# Editing a nanobody against a Mucispirillum protein

The target is a nuclear transport factor 2 family protein from Mucispirillum.

Target sequence: MIKAENILQKRIEYFKNKEYEKIYDIYSLESEFRRYFENKEIYKKHFEKLIDTLVPESVEIYKVLYNNERAEILFLEKLRDLKEDKLINCYSKSYLVLENGSWKILKEIRESTLNKGV

Starting nanobody, numbered sequentially along the chain: QVQLVESGGGLVQAGGSLRLSCAASGINIIGYAMAWYRQDPGKQRALVARITSYDSTKYDDSVKGRFTISRDNAKNTVHLQMNSLKPEDTAVYYCNAKDPMFEQEYWGQGTQVTVSS

In silico complex, binder last:
């Protein structure tokens, strides 16, 4: 069984390796991500601005809930602000759906405006 | 905390111009879709102009050709240049920031624009 939470670690690895097409492919066609980034060439423009400014560095998963072909993941994502050389703690929740044997991100939210740990 | 602070509103004669500014703090706008909305009394906020994180723009038909949205990522600001103003442009204008990867949305306090005949 492929674990849903592996997608979050893969996303960081794809960012670090500049594999923006693979990042694009982890999002469900039904996601807000896909509505905003209508194709990979559009996402590439966003990615290229982001990789020079605000880069995900690590993820810590602290809760995973499975329900049939759905999953919810609570996690801490640490972003490096390259201009200020500071870590930003982002407490987040991802909703995933299993599509044709692959977990896809359907929706994500930021849970807190306070960075506990900074 | 995240704050969006609008400025540049006021009273202007029809045919005139205003430039609205939105200064962001607590977020880096480079990754956000930025927008201006307007609100008439008793109505929901309506989109006026949006600029994506990759600099694509969209305008309400009623302002196309007269209003221009722009972003200055280095100064963490977004602007709305409002030209050829009409009395029907009178409204409270709100700055909006939305993270396209997350359901996270921020709003400013609003700035009044009043266009007199």
């Amino acid at each position: 069984m492929i674990k849903a939470e592996n997608i979050l670690q893969k996303r960081i690895e794809y960012f670090k390796n500049k594999e923006y097409e693979k990042i694009y492919d982890i999002y469900s066609l039904e996601s807000e991500f896909r509505r905003y980034f209508e194709n990979k060439e559009i996402y590439k423009k966003h990615f290229e601005k982001l990789i020079d400014t605000l880069v995900p560095e690590s993820v810590e998963i602290y809760k995973v809930l499975y329900n049939n072909e759905r999953a919810e993941i609570l996690f801490l994502e640490k972003l490096r602000d390259l201009k200020e050389d500071k870590l930003i703690n982002c407490y987040s929740k991802s909703y995933l759906v299993l599509e044709n044997g692959s977990w896809k991100i359907l929706k994500e939210i930021r849970e807190s405006t306070l960075n506990k740990g900074v | 905390q995240v704050q969006l602070v609008e400025s540049g509103g006021g009273l202007v004669q029809a045919g005139g111009s205003l430039r609205l500014s939105c200064a962001a703090s607590g977020i880096n706008i480079i990754g956000y879709a930025m927008a201006w909305y307007r609100q008439d009394p008793g109505k929901q906020r309506a989109l006026v102009a949006r600029i994506t994180s990759y600099d694509s723009t969209k305008y309400d038909d009623s302002v196309k050709g007269r209003f221009t949205i722009s972003r200055d990522n280095a100064k963490n600001t977004v602007h709305l240049q409002m030209n050829s103003l009409k009395p029907e442009d009178t409204a409270v204008y709100y700055c909006n920031a939305k993270d396209p990867m997350f359901e996270q949305e921020y709003w400013g306090q609003g700035t009044q624009v009043t266009v007199s005949s």

All structures and binding effects here are predictions, not measurements, and may be mistaken.

## Glutamate in place of Met101

The first mutant, with glutamate in place of the nanobody's Met101, scores far below the starting design, our initial reference. Methionine in this CDR3 position rests against the target's Phe33, while the mutant cannot be placed reliably. A charge may be hard to accommodate beside that ring in this design.

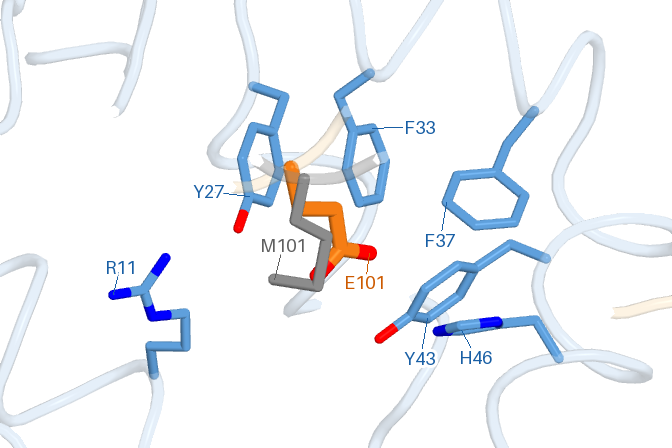
Glu101 laid onto the earlier pose near target Phe33, Tyr43 and His46, with the old side chain gray, the new one orange and target residues blue. Only one of the repeated predictions is pictured each time, with dashes for its possible hydrogen bonds; a bond that most other predictions lack is treated as absent in the text.

## Leucine in place of Asn28, tyrosine in place of Ile30

Putting leucine in place of Asn28 and tyrosine in place of Ile30 is predicted to weaken binding greatly. In the reference's CDR1, Asn28 only grazes the target, while Ile30 lies against target Lys49 and Thr53. No convincing complex emerges. Tyrosine could be too bulky there, but either edit may be responsible.

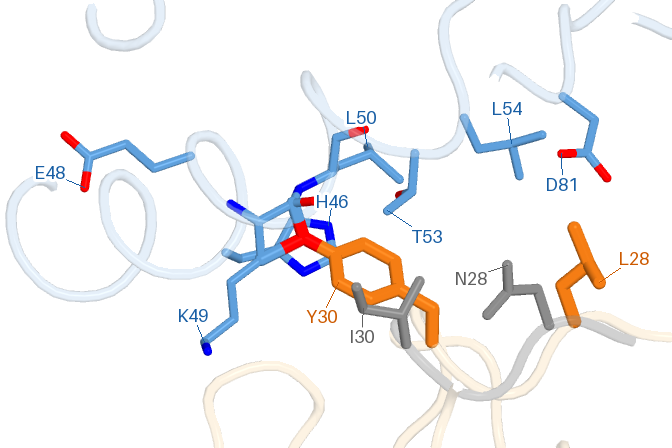
The Leu28 and Tyr30 edits, with target Lys49, Thr53 and Asp81.

## Glutamine in place of Phe102

With glutamine in place of Phe102, predicted binding is essentially unchanged. The CDR3 ring lies along target Glu108, Ile109 and Arg110. Glutamine gives up Ile109 but hydrogen-bonds to Glu108 and the Arg110 backbone, apparently an even trade on this polar stretch of strand. Phe102 stays.

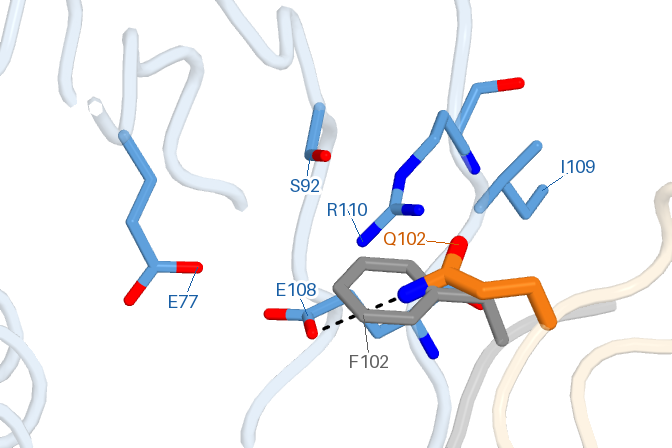
The Gln102 edit, with target Glu108, Ile109 and Arg110.

## Glutamate in place of Ser53

Glutamate in place of Ser53 is far inferior by the score. This CDR2 serine hydrogen-bonds to target Tyr36 and His46, and the mutant has no dependable pose. A longer, charged side chain probably cannot fit where the small hydroxyl does.

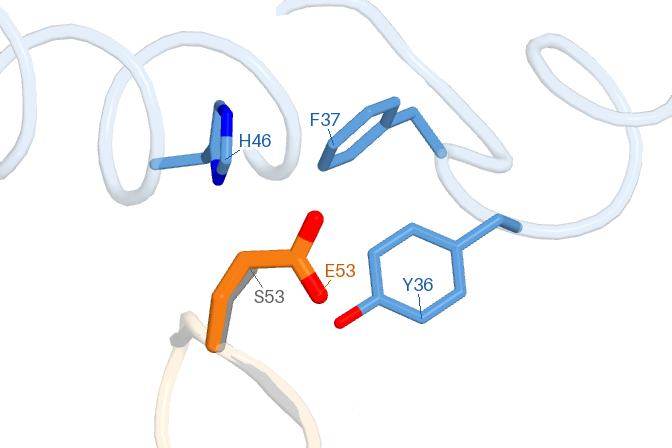
Glu53 laid onto the earlier pose, with target Tyr36, Phe37 and His46.

## Phenylalanine in place of Tyr32, isoleucine in place of Glu103

The mutant with phenylalanine in place of Tyr32 and isoleucine in place of Glu103 scores below the reference. Tyr32 in CDR1 has no lasting target contact. Glu103 in CDR3 touches target Lys107 and Ile109 and pairs backbone to backbone with Glu108. The mutant's placement is uncertain, so the contacts cannot show which edit is costly.

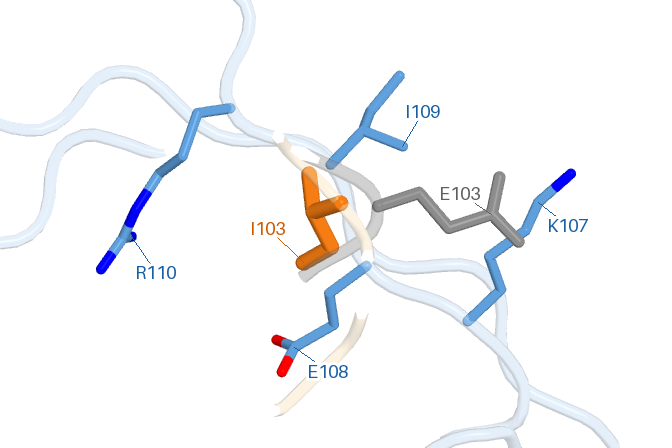
Ile103 laid onto the earlier pose, with target Lys107, Glu108 and Ile109.

## Phenylalanine in place of Ala33

Phenylalanine in place of Ala33 is expected to enhance affinity. The CDR1 alanine reaches only target Tyr36, whereas the ring meets both Tyr36 and Phe37. Elsewhere, the nanobody's Tyr54 gains contact with target His46, and Ser53 loses its backbone hydrogen bond to Tyr36. Fuller packing against the aromatic patch seems to outweigh the losses, and this mutant becomes the reference.

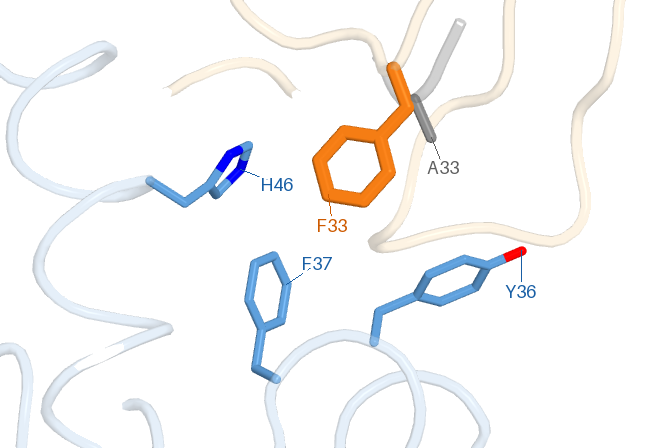
The nanobody's Phe33 edit, with target Tyr36, Phe37 and His46.

## Proline in place of Phe33, glutamate in place of Met101

Predicted binding is much weaker with proline in place of the nanobody's Phe33 and glutamate in place of Met101. The edits remove both the ring against target Tyr36 and Phe37 and the methionine against target Tyr27 and Phe33. No credible pose remains, and either loss could be the cause.

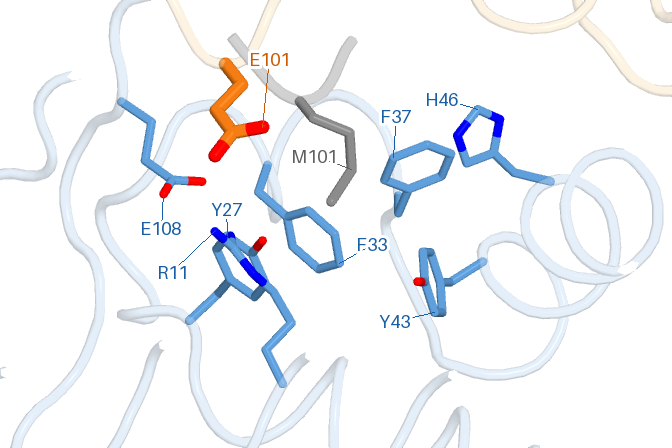
Glu101 laid onto the earlier pose, with target Tyr27, Phe33 and Phe37.

## Phenylalanine in place of Tyr54, glycine in place of Asp55

Two CDR2 edits, phenylalanine in place of Tyr54 and glycine in place of Asp55, score far below the reference. Tyr54 leans on target Lys45 and His46, and Asp55 forms a salt bridge with Lys49. The mutant does not dock convincingly. Losing the hydroxyl, losing the charge or loosening the loop could each contribute.

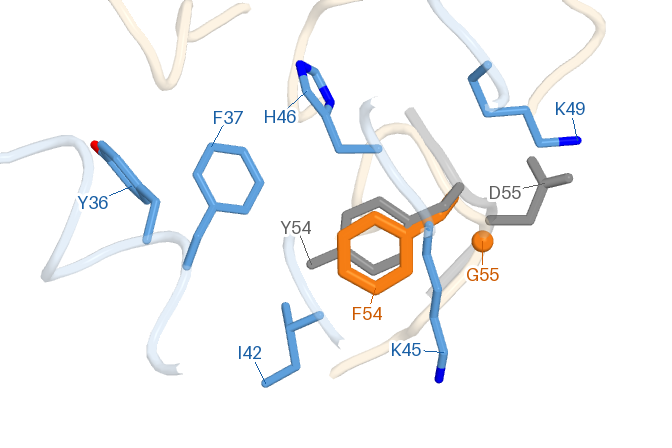
The Phe54 and Gly55 edits, with target Lys45, His46 and Lys49.

## Asparagine in place of Asp99, glutamate in place of Gln104

Asparagine in place of Asp99, together with glutamate in place of Gln104, is predicted to strengthen binding. Within CDR3, position 99 goes from no stable contact to brushing target Arg110. Glu104 keeps glutamine's packing against that arginine and adds a salt bridge. The charge pair is a plausible explanation, though the edits are not tested separately. Both enter the reference.

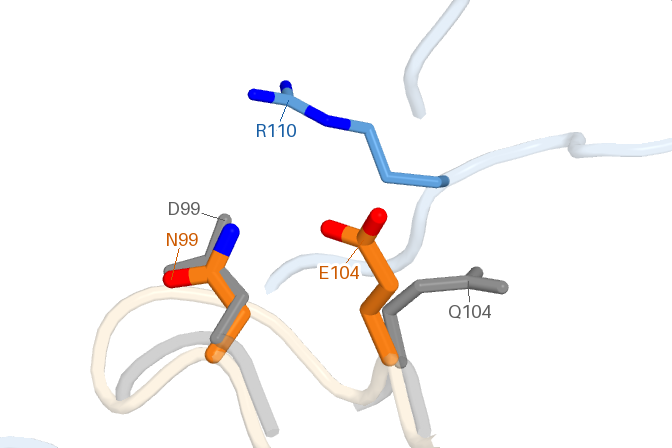
The Asn99 and Glu104 edits, with target Arg110.

## Glutamate in place of Met101, threonine in place of Glu103

The mutant carrying glutamate in place of Met101 and threonine in place of Glu103 is superior by the score, and becomes the reference.

The nanobody shifts on the target. Where methionine nestles among target Tyr27, Phe33, Phe37 and Tyr43, Glu101 contacts Phe33, Tyr43 and Leu50, hydrogen-bonds to Tyr43 and His46, and bonds to Arg11 through its backbone. Thr103 drops glutamate's backbone pairing with target Glu108 and its like-charge encounter with Glu32, forming hydrogen bonds to Ser92 and Arg110. The nanobody's Phe102 moves into a largely hydrophobic pocket.

Glu101 scores poorly in earlier backgrounds, so its value appears to depend on surroundings that let it reach polar partners.

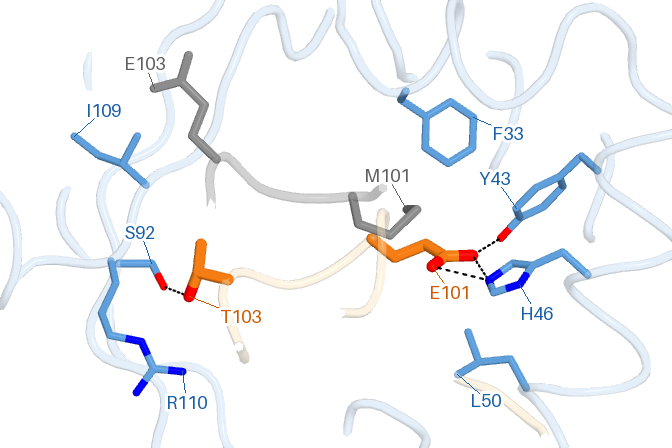
The Glu101 and Thr103 edits, with target Tyr43, His46, Ser92 and Arg110.

## Aspartate in place of Gly26, arginine in place of Pro100

Aspartate in place of Gly26 with arginine in place of Pro100 is expected to reduce affinity sharply. Gly26 in CDR1 skims target Asp81, Glu84 and Lys86, while Pro100 in CDR3 sits against Tyr36 and Phe37. The mutant's pose is unresolved. Arginine may disrupt proline's compact fit, and aspartate may be repelled by the nearby acids.

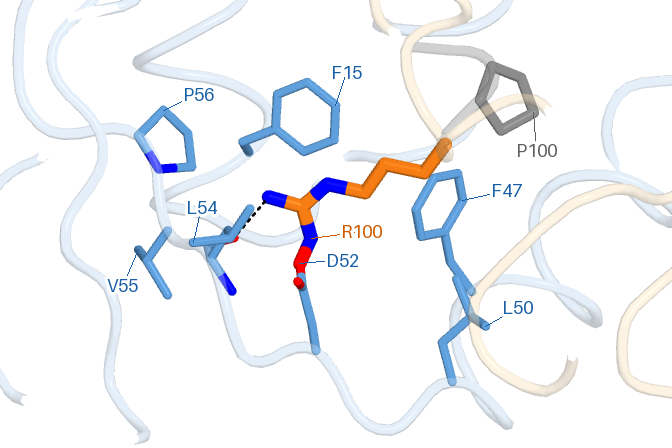
The Arg100 edit, with target Phe15, Phe47, Leu50 and Leu54.

## Glutamate in place of Thr103

Restoring glutamate in place of Thr103 scores about level with the reference. The pose moves again, exchanging threonine's hydrogen bonds to target Ser92 and Arg110 for backbone bonds to Glu108 and Thr113, plus contact with Lys107. Thr103 is retained but looks dispensable, which points to Glu101 as the likelier source of the earlier gain.

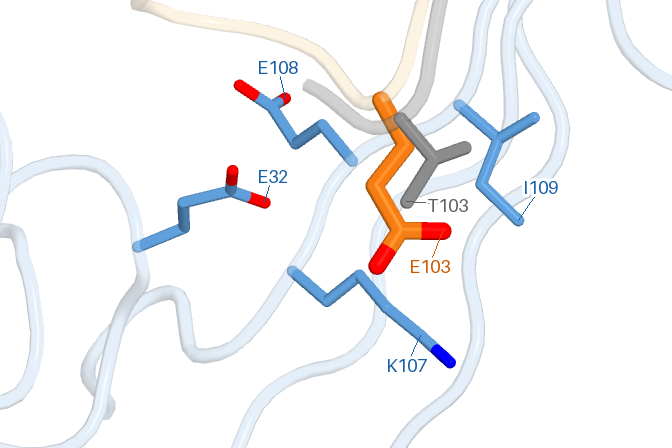
The Glu103 edit, with the old binder laid onto the new pose, near target Glu32, Lys107 and Glu108.

## Tyrosine in place of Arg50, aspartate in place of Phe102

With tyrosine in place of Arg50 and aspartate in place of Phe102, the mutant is far inferior by the score. Arg50 in CDR2 touches target Tyr36, and Phe102 now sits among target Phe15, Leu50, Leu54, Pro56, Glu77 and Leu79. No trustworthy pose is found. Glutamine is tolerated at 102 in the starting pose, but this greasy pocket with its own acid probably disfavors aspartate. Tyr50 may share the blame.

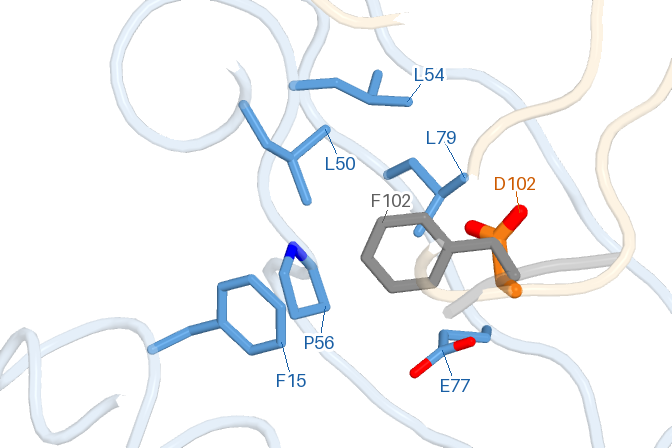
Asp102 laid onto the earlier pose, with target Phe15, Leu50, Leu54, Glu77 and Leu79.

## Arginine in place of Gly26, leucine in place of Tyr106

Predicted binding is weaker with arginine in place of Gly26 and leucine in place of Tyr106. Arg26 finds target Leu114 as the nanobody repositions, and CDR3's Leu106 loses tyrosine's faint contact with Ile88. The nanobody's Asn28, Ile30 and Phe33 also part from target Lys83, Lys49 and His46, respectively. That disturbance of CDR1 may outweigh the contacts gained elsewhere.

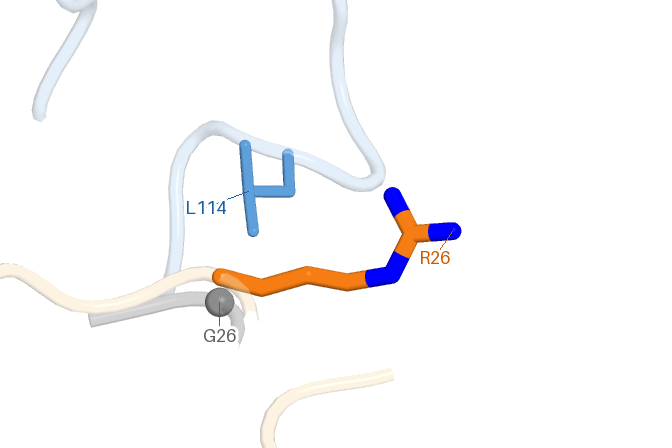
The Arg26 edit, with the old binder laid onto the new pose, beside target Leu114.

## Proline in place of Phe33

On its own, proline in place of the nanobody's Phe33 is predicted to weaken binding severely. The ring contacts target Tyr36, Phe37 and His46, and the mutant has no well-defined pose. Proline offers less packing surface and may distort the backbone, which could also explain the earlier double mutant containing it.

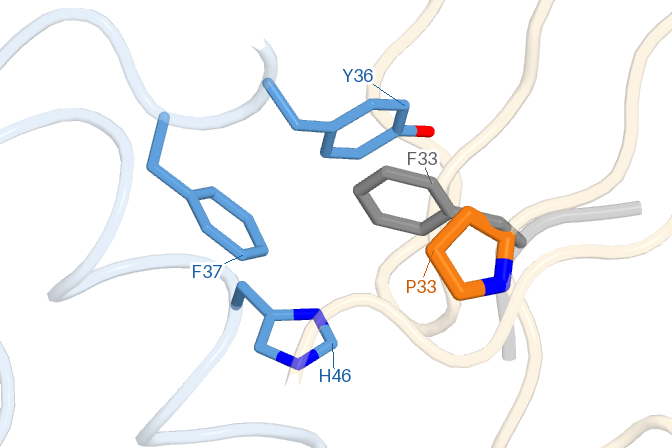
The Pro33 edit, with target Tyr36, Phe37 and His46.

## Lysine in place of Gly26, aspartate in place of Glu104

Lysine in place of Gly26 and aspartate in place of Glu104 leave expected affinity about the same. Like glycine, Lys26 only skirts target Asp81 and Lys86. Glu104 has had just glancing contacts since the pose shifted, including with target Arg110, and Asp104 settles against Cys90. Both positions seem peripheral enough to accept these edits, and the reference stands.

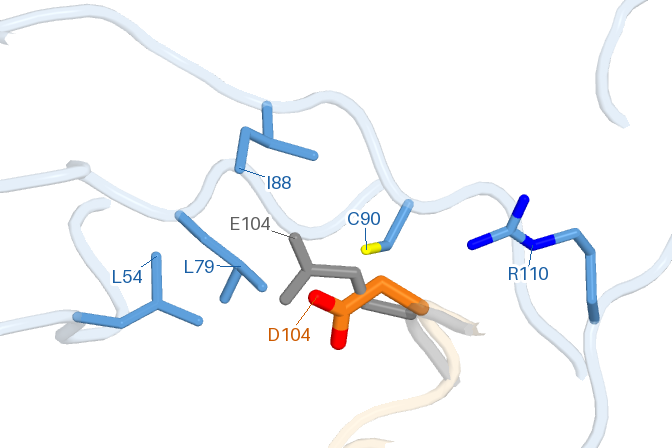
The Asp104 edit, with target Ile88, Cys90 and Arg110.

## Threonine in place of Gly31

Threonine in place of Gly31 scores below the reference. The CDR1 glycine lightly touches target His46, Lys49, Leu50 and Thr53, and threonine presses more firmly on the last three. However, the nanobody's Phe33, Arg50 and Ser53 lose contact with target His46, Tyr36 and Lys49, respectively. The added bulk may wedge these neighbors away.

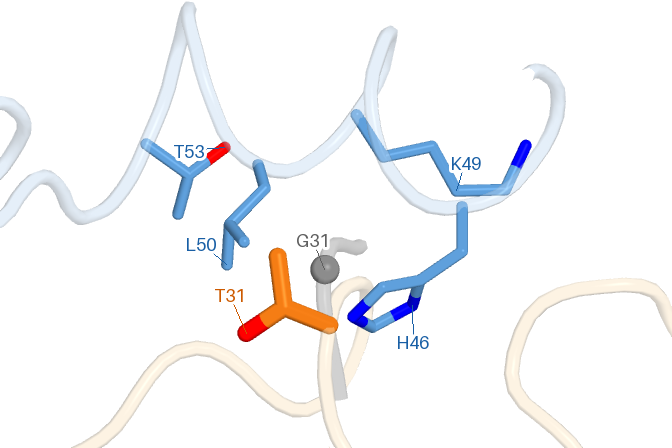
The Thr31 edit, with target His46, Lys49, Leu50 and Thr53.

## Leucine in place of Asn28, leucine in place of Glu104

Leucine in place of both Asn28 and Glu104 is expected to reduce affinity greatly. Asn28 rests on target Lys83 and Glu104 lies at the fringe of the interface, but neither leucine keeps a stable contact. The pose changes, costing the nanobody's Phe33, Arg50 and Ser53 contacts too. The polar residues may help orient the loops, though their own modest contacts hardly explain so large a drop.

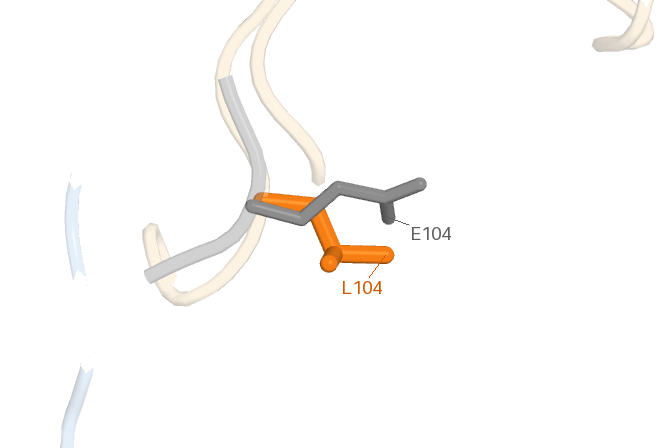
The Leu104 edit, with the old binder laid onto the new pose and no target residue near enough to draw.

## Leucine in place of Phe33, arginine in place of Ser53

Predicted binding is far weaker with leucine in place of the nanobody's Phe33 and arginine in place of Ser53. The mutant cannot be positioned with confidence. Leucine lacks the flat ring that meets target Tyr36, Phe37 and His46. Arginine replaces a small hydrogen-bonding partner of His46 with a long positive side chain beside target Lys49. Either could upset the fit.

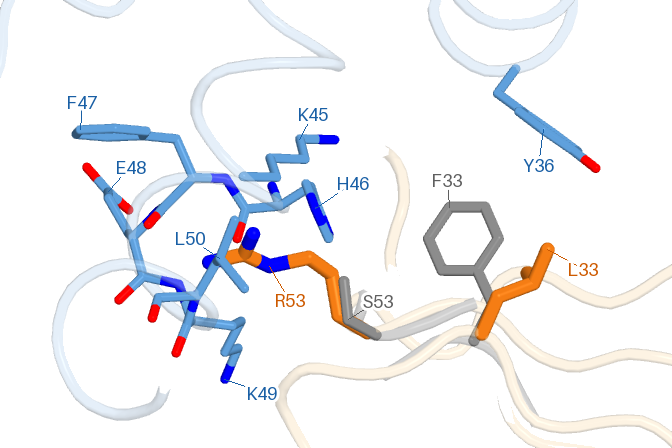
Leu33 and Arg53 laid onto the earlier pose, with target Tyr36, His46 and Lys49.

## The final design

The best design overall carries Phe33, Asn99, Glu101, Thr103 and Glu104. It scores far above the starting nanobody, and its interface is predicted with confidence.

Final sequence: QVQLVESGGGLVQAGGSLRLSCAASGINIIGYFMAWYRQDPGKQRALVARITSYDSTKYDDSVKGRFTISRDNAKNTVHLQMNSLKPEDTAVYYCNAKNPEFTEEYWGQGTQVTVSS

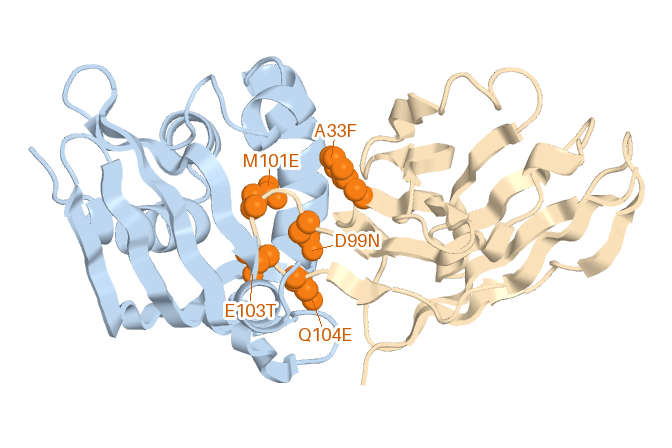
The whole final complex, with the target pale blue, the nanobody pale orange and side chains that differ from the start as orange spheres.

## What this target wants from a binder

The predictions favor close packing around target Tyr36, Phe37 and His46. An aromatic ring at nanobody position 33 has the clearest support, joined in the model by compact Pro100 and by Tyr54, which also hydrogen-bonds to the Tyr36 backbone. Nearby, small residues seem preferable: glycine at 31, and serine at 53 to bond with target His46.

In CDR3, they favor glutamate at 101, provided the rest of the design lets it reach target Tyr43 and His46. That pose seats Phe102 in the pocket around target Phe15, Leu50, Leu54 and Leu79, which likely calls for a hydrophobic side chain. Position 103 accepts threonine or glutamate, each making backbone hydrogen bonds, and 104 accepts either acid.

The models argue against proline at 33, added bulk at 31 and long charged side chains at 53. On the weaker evidence of paired edits, they also discourage arginine at 100, aspartate at 102 and leucine at 28 or 104.